User: The target is a bacterial protein containing an Ada DNA repair metal-binding domain.

Target sequence: MWQHIDIEQSDLRQKLKRGEIRFAGNRQLKIYGTLTCHSGKRMMKTNRVFFTDESEALMQGYRPCGHCMKTAYKKWKNAII

Starting minibinder, 85 residues: QSLREIALNYMYGQYELLKKEEPGAAKVDKPYYDKAIKVVDEAFDKLEKGEKLSEKEKSNVIMALKTFANLPPEVMKKIIEKLNQ

What does the site look like?

Expert: Much of it is loop, including target Gln28, Leu29, Arg42, Met43, Arg63 and His67. The target's strands contribute Asn26 and Ile31, and its helices add residues such as His38, Asn47, Tyr73, Lys77 and Ile80. All structures and binding effects here are computed, not measured. Each candidate is built on and compared with the best design so far, called the parent.

User: What does L17M do in the binder's first helix?

Expert: The modelled interface deteriorates. Binder Leu17 rests against target Gln28 and Leu29, whereas the methionine candidate cannot be placed reliably. Leucine's branched shape may suit this loop better than a flexible chain.

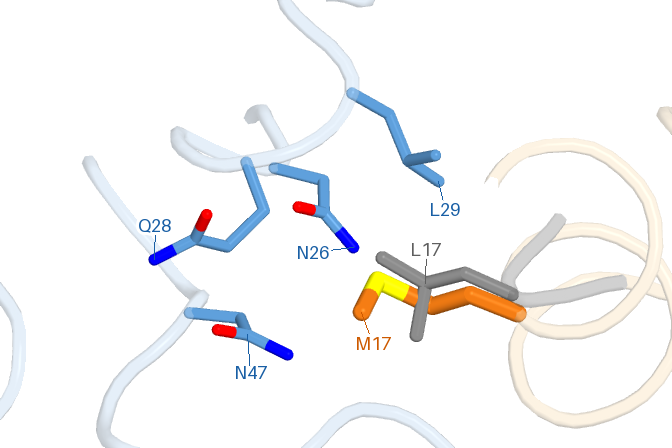
L17M, with the old side chain gray, the new one orange, and target residues including Gln28 and Leu29 blue. Here and below, any dashes link polar atoms that lie close in one sampled model; only those that persist from model to model count as bonds in the text.

User: And Y32A, in the second helix?

Expert: This also worsens the modelled interface. Binder Tyr32 lies against target Tyr73 and Lys77, a broad contact that alanine's methyl group probably cannot replace. No dependable binding arrangement emerges.

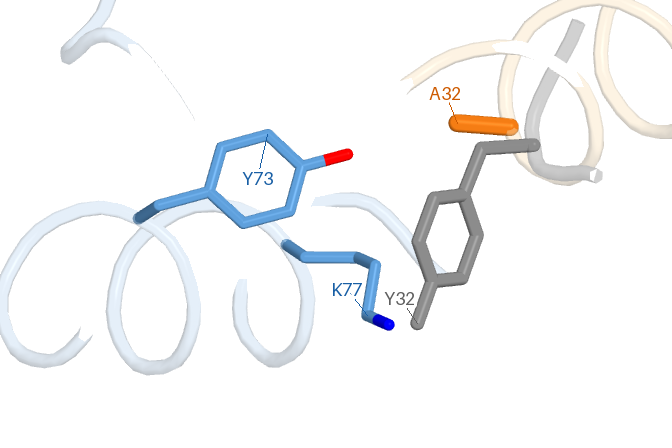
Y32A beside target Tyr73 and Lys77.

User: How does L17A fare?

Expert: The modelled interface deteriorates, and the binder's placement is uncertain. Alanine removes most of the side chain that meets target Gln28 and Leu29. Together with the methionine result, this suggests that both size and shape matter.

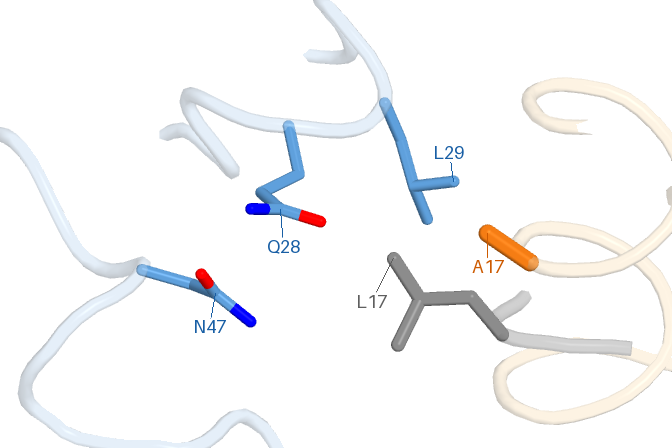
L17A near target Gln28, Leu29 and Asn47.

User: What about E21V/G24N/D29Y, across the first two helices?

Expert: Together they degrade the modelled interface. In the parent, Glu21 hydrogen-bonds to target Asn26, Asn47 and the Met44 backbone. Binder Gly24 grazes target His67, and binder Asp29 forms a salt bridge with target Arg63 and a hydrogen bond with Tyr73. Losing both carboxylates is a plausible cause, but the complex is uncertain and no substitution is isolated.

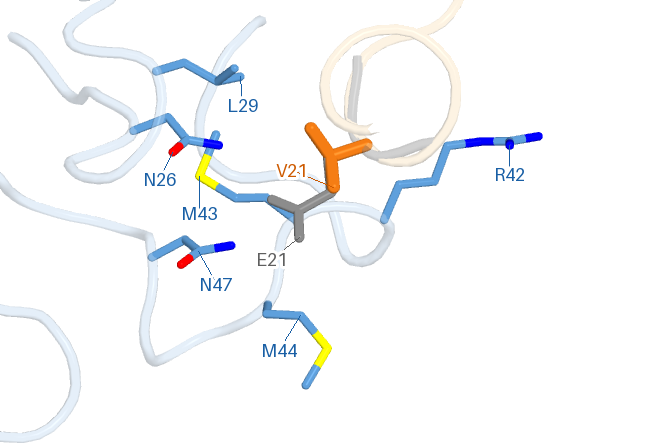
E21V overlaid on the parent's pose, near target Asn26, Met44 and Asn47.

User: What happens with E22D, in the loop between those helices?

Expert: The modelled interface deteriorates. Binder Glu22 hydrogen-bonds to target His38 and leans on Met43. Aspartate keeps the charge but may be too short, although there is no trustworthy pose to check this against.

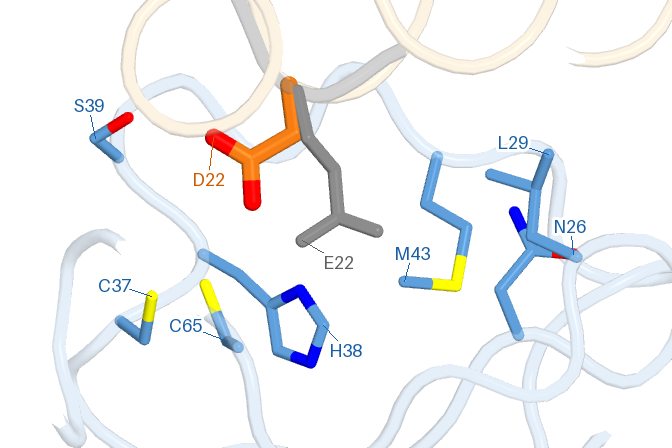
E22D near target His38, Ser39 and Met43.

User: And P23W, at the start of the second helix?

Expert: The result is a poorer modelled interface, with no clear placement. Binder Pro23 touches target Arg42 and restricts the backbone where the helix begins. Tryptophan may be too bulky, or that rigidity may be missed.

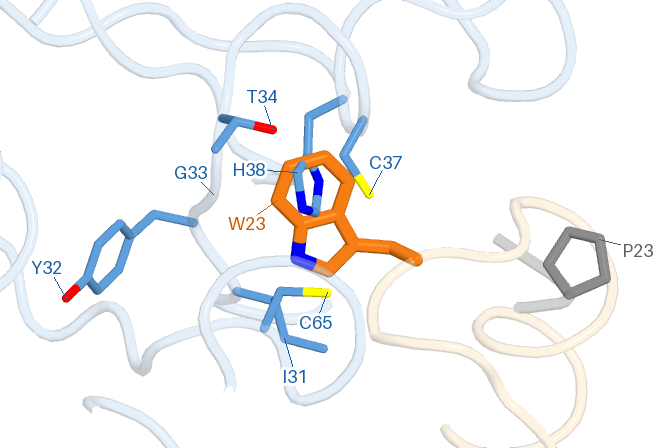
P23W overlaid on the parent's pose, near target Ile31, His38 and Cys65.

User: What does the loop substitution N70E do?

Expert: It makes the modelled interface worse, so the starting design remains the parent. Binder Asn70 hydrogen-bonds to the backbone of target Gln28. Glutamate lacks the amide donor and adds a charge, and either could matter, but its contacts cannot be predicted reliably.

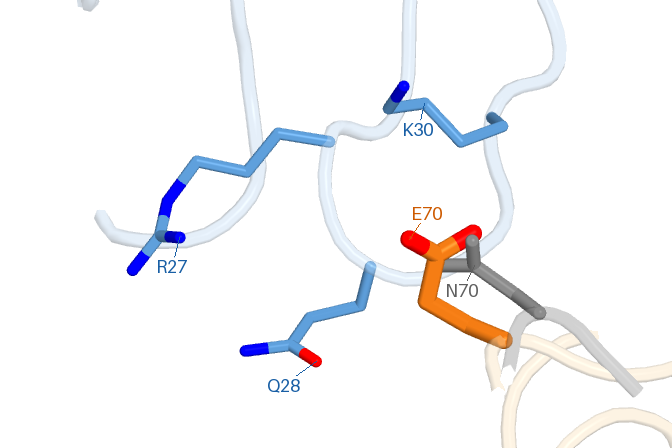
N70E overlaid on the parent's pose, near target Arg27, Gln28 and Lys30.

User: How about E22M?

Expert: The modelled interface improves greatly, and this candidate becomes the parent. Binder Met22 gives up glutamate's hydrogen bond to target His38 but nestles among target Leu29, Ile31, Ser39, Met43 and Cys65, while its backbone hydrogen-bonds to Ser39. This largely nonpolar patch seems to prefer a long hydrophobic side chain to either acid.

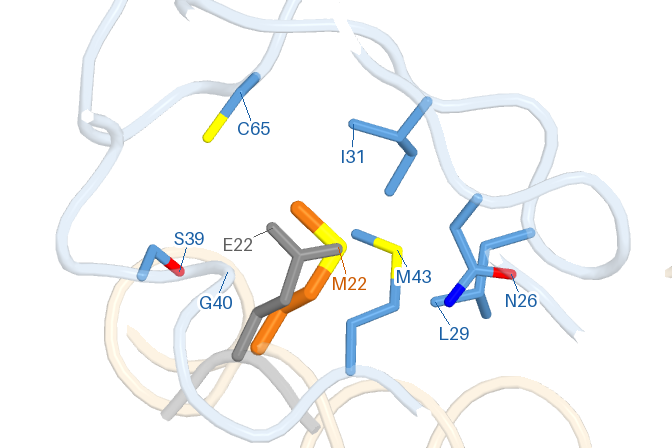
E22M among target Leu29, Ile31, Ser39, Met43 and Cys65.

User: And L18E, in the first helix?

Expert: The modelled interface improves, so L18E is carried forward with E22M. Binder Leu18 contacts only target Leu29. Glutamate keeps that contact, reaches target Ile31 and forms a salt bridge with Arg63. Its methylene groups apparently supply the packing while its tip pairs with the positive charge.

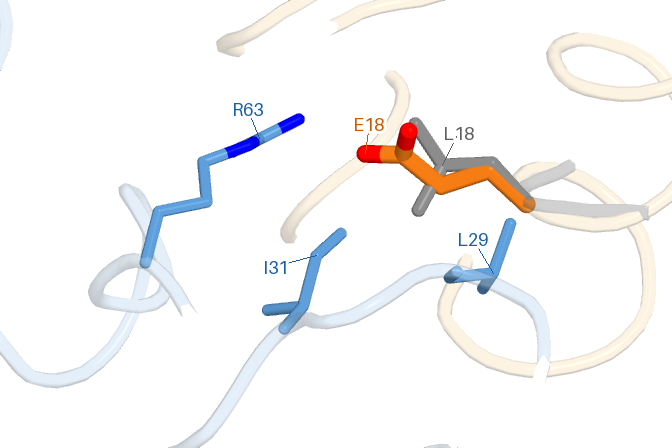
L18E beside target Leu29, Ile31 and Arg63.

User: What does M63E do in the third helix?

Expert: The modelled interface is essentially unchanged, and the parent stays. Binder Met63 rests on target Ile80, which glutamate only brushes, so this contact seems to contribute little.

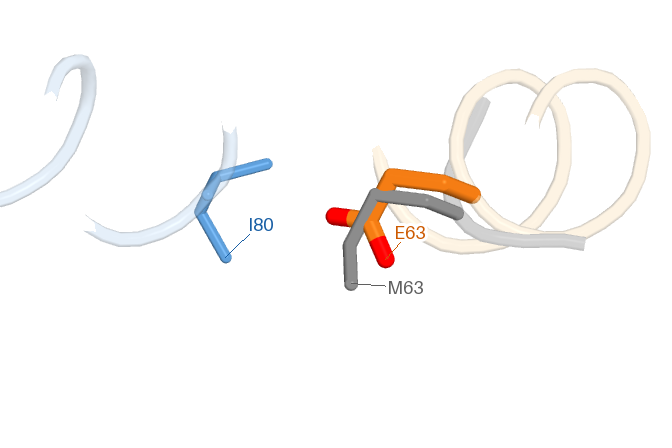
M63E beside target Ile80.

User: And K56S, in the same helix?

Expert: The modelled interface holds about level, and the substitution is not kept. Neither lysine nor serine makes a lasting contact with the target.

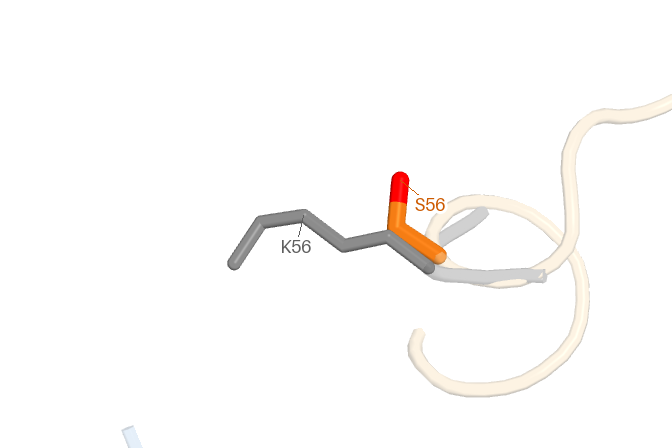
K56S, with no target residue close enough to draw.

User: What about L17W/Y32W/F68N, one in each helix?

Expert: The modelled interface deteriorates sharply, leaving no credible pose. In the parent, Leu17 meets target Gln28 and Leu29. Binder Tyr32 lies against target Tyr73 and Lys77, hydrogen-bonding to the latter, and binder Phe68 skims target Arg63. The tryptophans may crowd these surfaces, but the three effects cannot be separated.

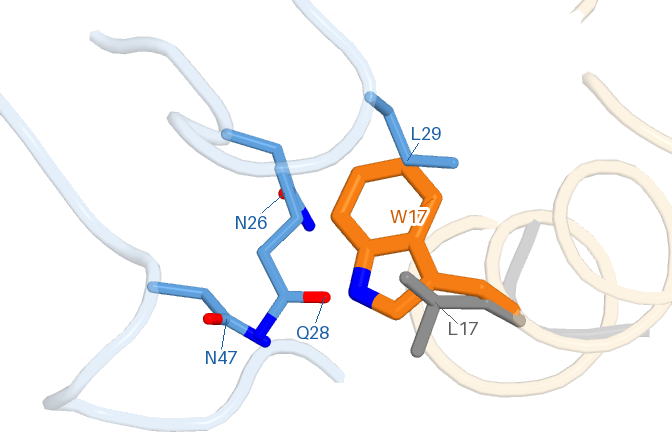
L17W overlaid on the parent's pose, near target Gln28 and Leu29.

User: How does G13A/G24N/M63E fare, also spread over the three helices?

Expert: It improves the modelled interface, and all three substitutions enter the parent. Binder Asn24 settles against target His67, which glycine hardly reaches. Binder position 13 still has no steady contact, and Glu63 meets target Ile80 as methionine does. Nearby, binder Glu21 gains contact with target Arg42, and binder Met22 with target His38. Since M63E alone is neutral, the added packing or alanine's preference for helices may be responsible, but neither is tested separately.

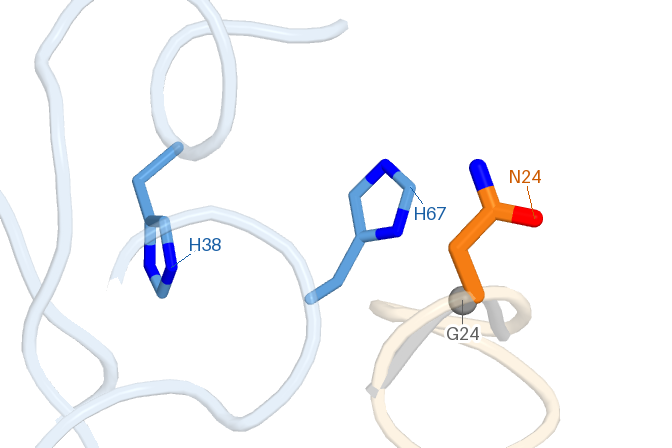
G24N beside target His38 and His67.

User: What does D29S do?

Expert: The modelled interface deteriorates markedly. Binder Asp29's salt bridge to target Arg63 and hydrogen bond to Tyr73 give way to glancing contacts, and binder Val28 loses target Tyr73 too. Short, uncharged serine apparently cannot hold this part of the second helix against the target.

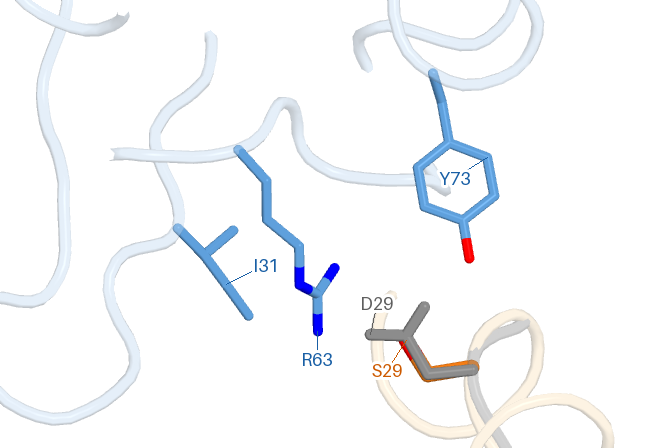
D29S near target Ile31, Arg63 and Tyr73.

User: And E18Y/N24E/N70G?

Expert: This set worsens the modelled interface. Binder Tyr18 still meets target Leu29 and Ile31 but lacks the salt bridge to Arg63. Binder Glu24 keeps target His67 and adds Ser39, while binder Gly70 loses a faint contact with target Gln28. New backbone hydrogen bonds form with target Ser39 and Gln28, yet binder Glu21, Met22 and Tyr32 lose their packing against target Arg42, His38 and Tyr73, respectively. The losses seem to outweigh the gains, though no single substitution can be blamed.

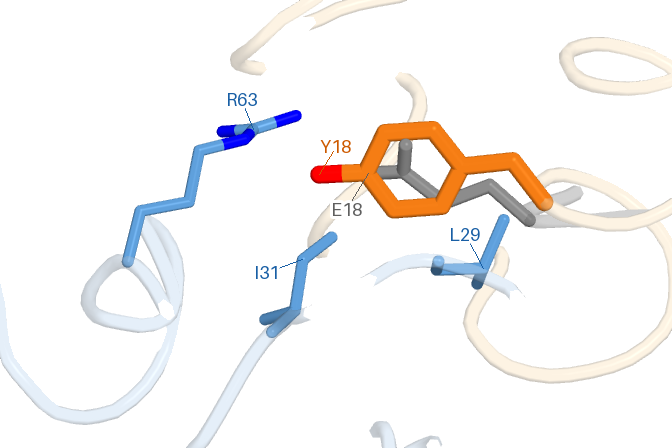
E18Y beside target Leu29, Ile31 and Arg63.

User: What happens with D29E/T67M/N70M?

Expert: There is a large deterioration in the modelled interface. Binder Glu29 keeps the salt bridge to target Arg63, but its hydrogen bond moves from Tyr73 to the Gly66 backbone. In the third helix, binder Met67 retains threonine's contact with target Trp76, adding Lys77 and a backbone hydrogen bond to Arg63. Binder Met70 meets target Lys30 instead of Gln28. Meanwhile, binder Val28 loses target Tyr73, and binder Tyr32 its hydrogen bond to target Lys77. The second helix may be displaced, but the contacts do not fully explain so large a drop.

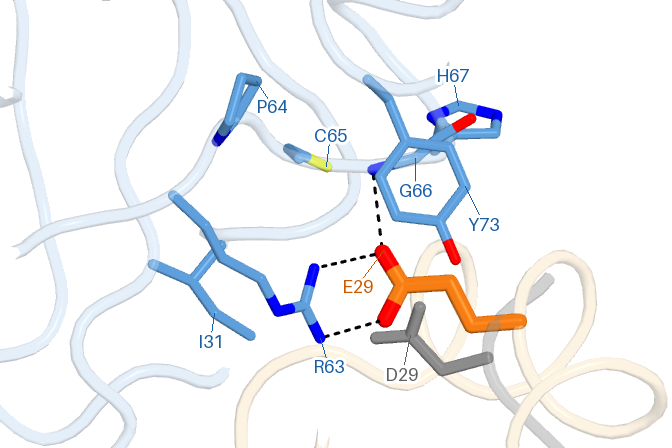
D29E near target Arg63, Gly66 and Tyr73.

User: How about R4K, early in the first helix?

Expert: It leaves the modelled interface much the same and is not adopted. Both side chains are positive, and neither steadily engages the target.

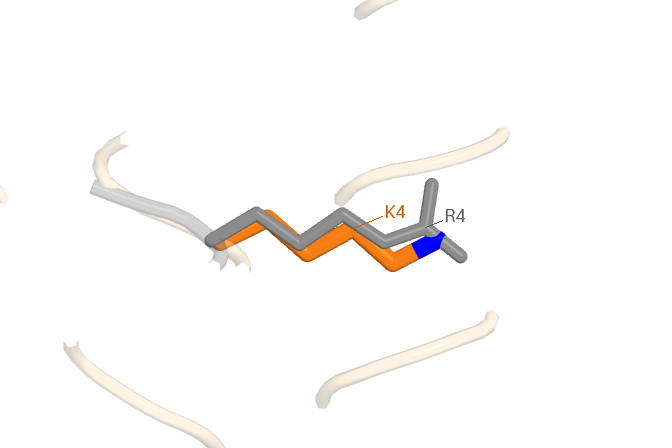
R4K, with no target residue near enough to show.

User: What does E21F do?

Expert: The modelled interface deteriorates severely. Binder Glu21 hydrogen-bonds to target Asn26, Asn47 and the Met44 backbone while lying along Arg42, Met43 and Met44. Phenylalanine only grazes target Arg42, and neighboring binder Met22 loses target Met43. The ring cannot make those hydrogen bonds, which probably also help position the adjacent loop.

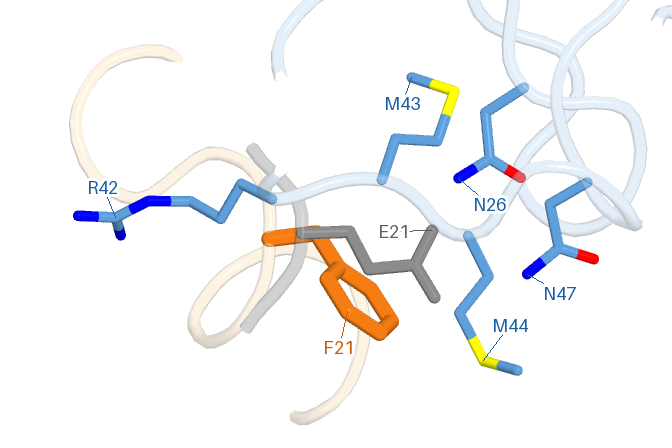
E21F near target Asn26, Arg42, Met44 and Asn47.

User: And E18R/D29W/E63A?

Expert: The modelled interface becomes far worse, with no reliable placement. Binder Glu18 and Asp29 both pair with target Arg63, and this candidate replaces them with a potentially repelling charge and a bulky ring. It also trims binder Glu63, which touches target Ile80. Losing the salt bridges is the likeliest cause, though the substitutions are not separated.

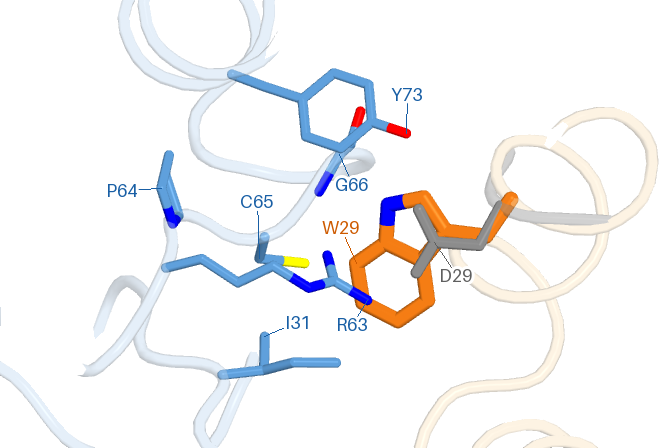
D29W overlaid on the parent's pose, near target Arg63, Gly66 and Tyr73.

User: Which design comes out best overall?

Expert: The one carrying G13A/L18E/E22M/G24N/M63E. Its interface is confidently predicted and greatly improved over the start.

Its sequence: QSLREIALNYMYAQYELEKKEMPNAAKVDKPYYDKAIKVVDEAFDKLEKGEKLSEKEKSNVIEALKTFANLPPEVMKKIIEKLNQ

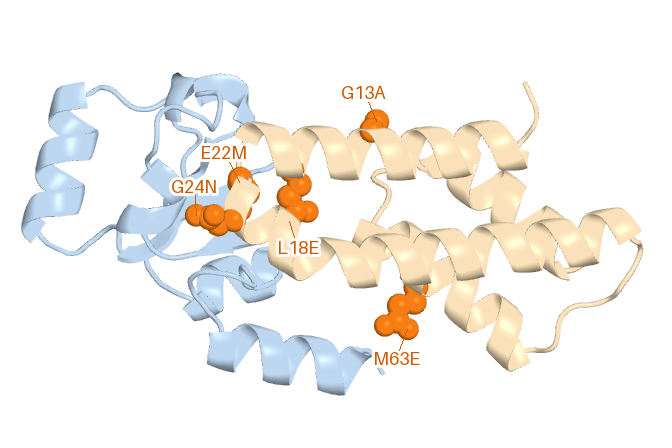
The whole final complex, with the target pale blue, the binder pale orange and side chains that differ from the start as orange spheres.

User: What does this target want from a binder?

Expert: The predictions favor a hydrophobic anchor flanked by well-placed acids. At binder position 22, that means methionine against target Ile31, His38 and Met43. Binder Glu21 supplies hydrogen bonds to target Asn26, Asn47 and the Met44 backbone. Binder Glu18 and Asp29 pair with target Arg63, and the aspartate also bonds to target Tyr73.

Around these, they favor binder Leu17 against target Gln28 and Leu29, binder Pro23 against target Arg42, and binder Tyr32 against target Tyr73 and Lys77. Binder Asn24 may help, though its support comes only from a combination. Binder positions 4, 56 and 63 tolerate the single substitutions tried.

On the binder, the predictions argue against acids at 22, nonpolar replacements at 21, removing the carboxylate at 29, reshaping Leu17, shrinking Tyr32, and placing tryptophan at 23 or glutamate at 70.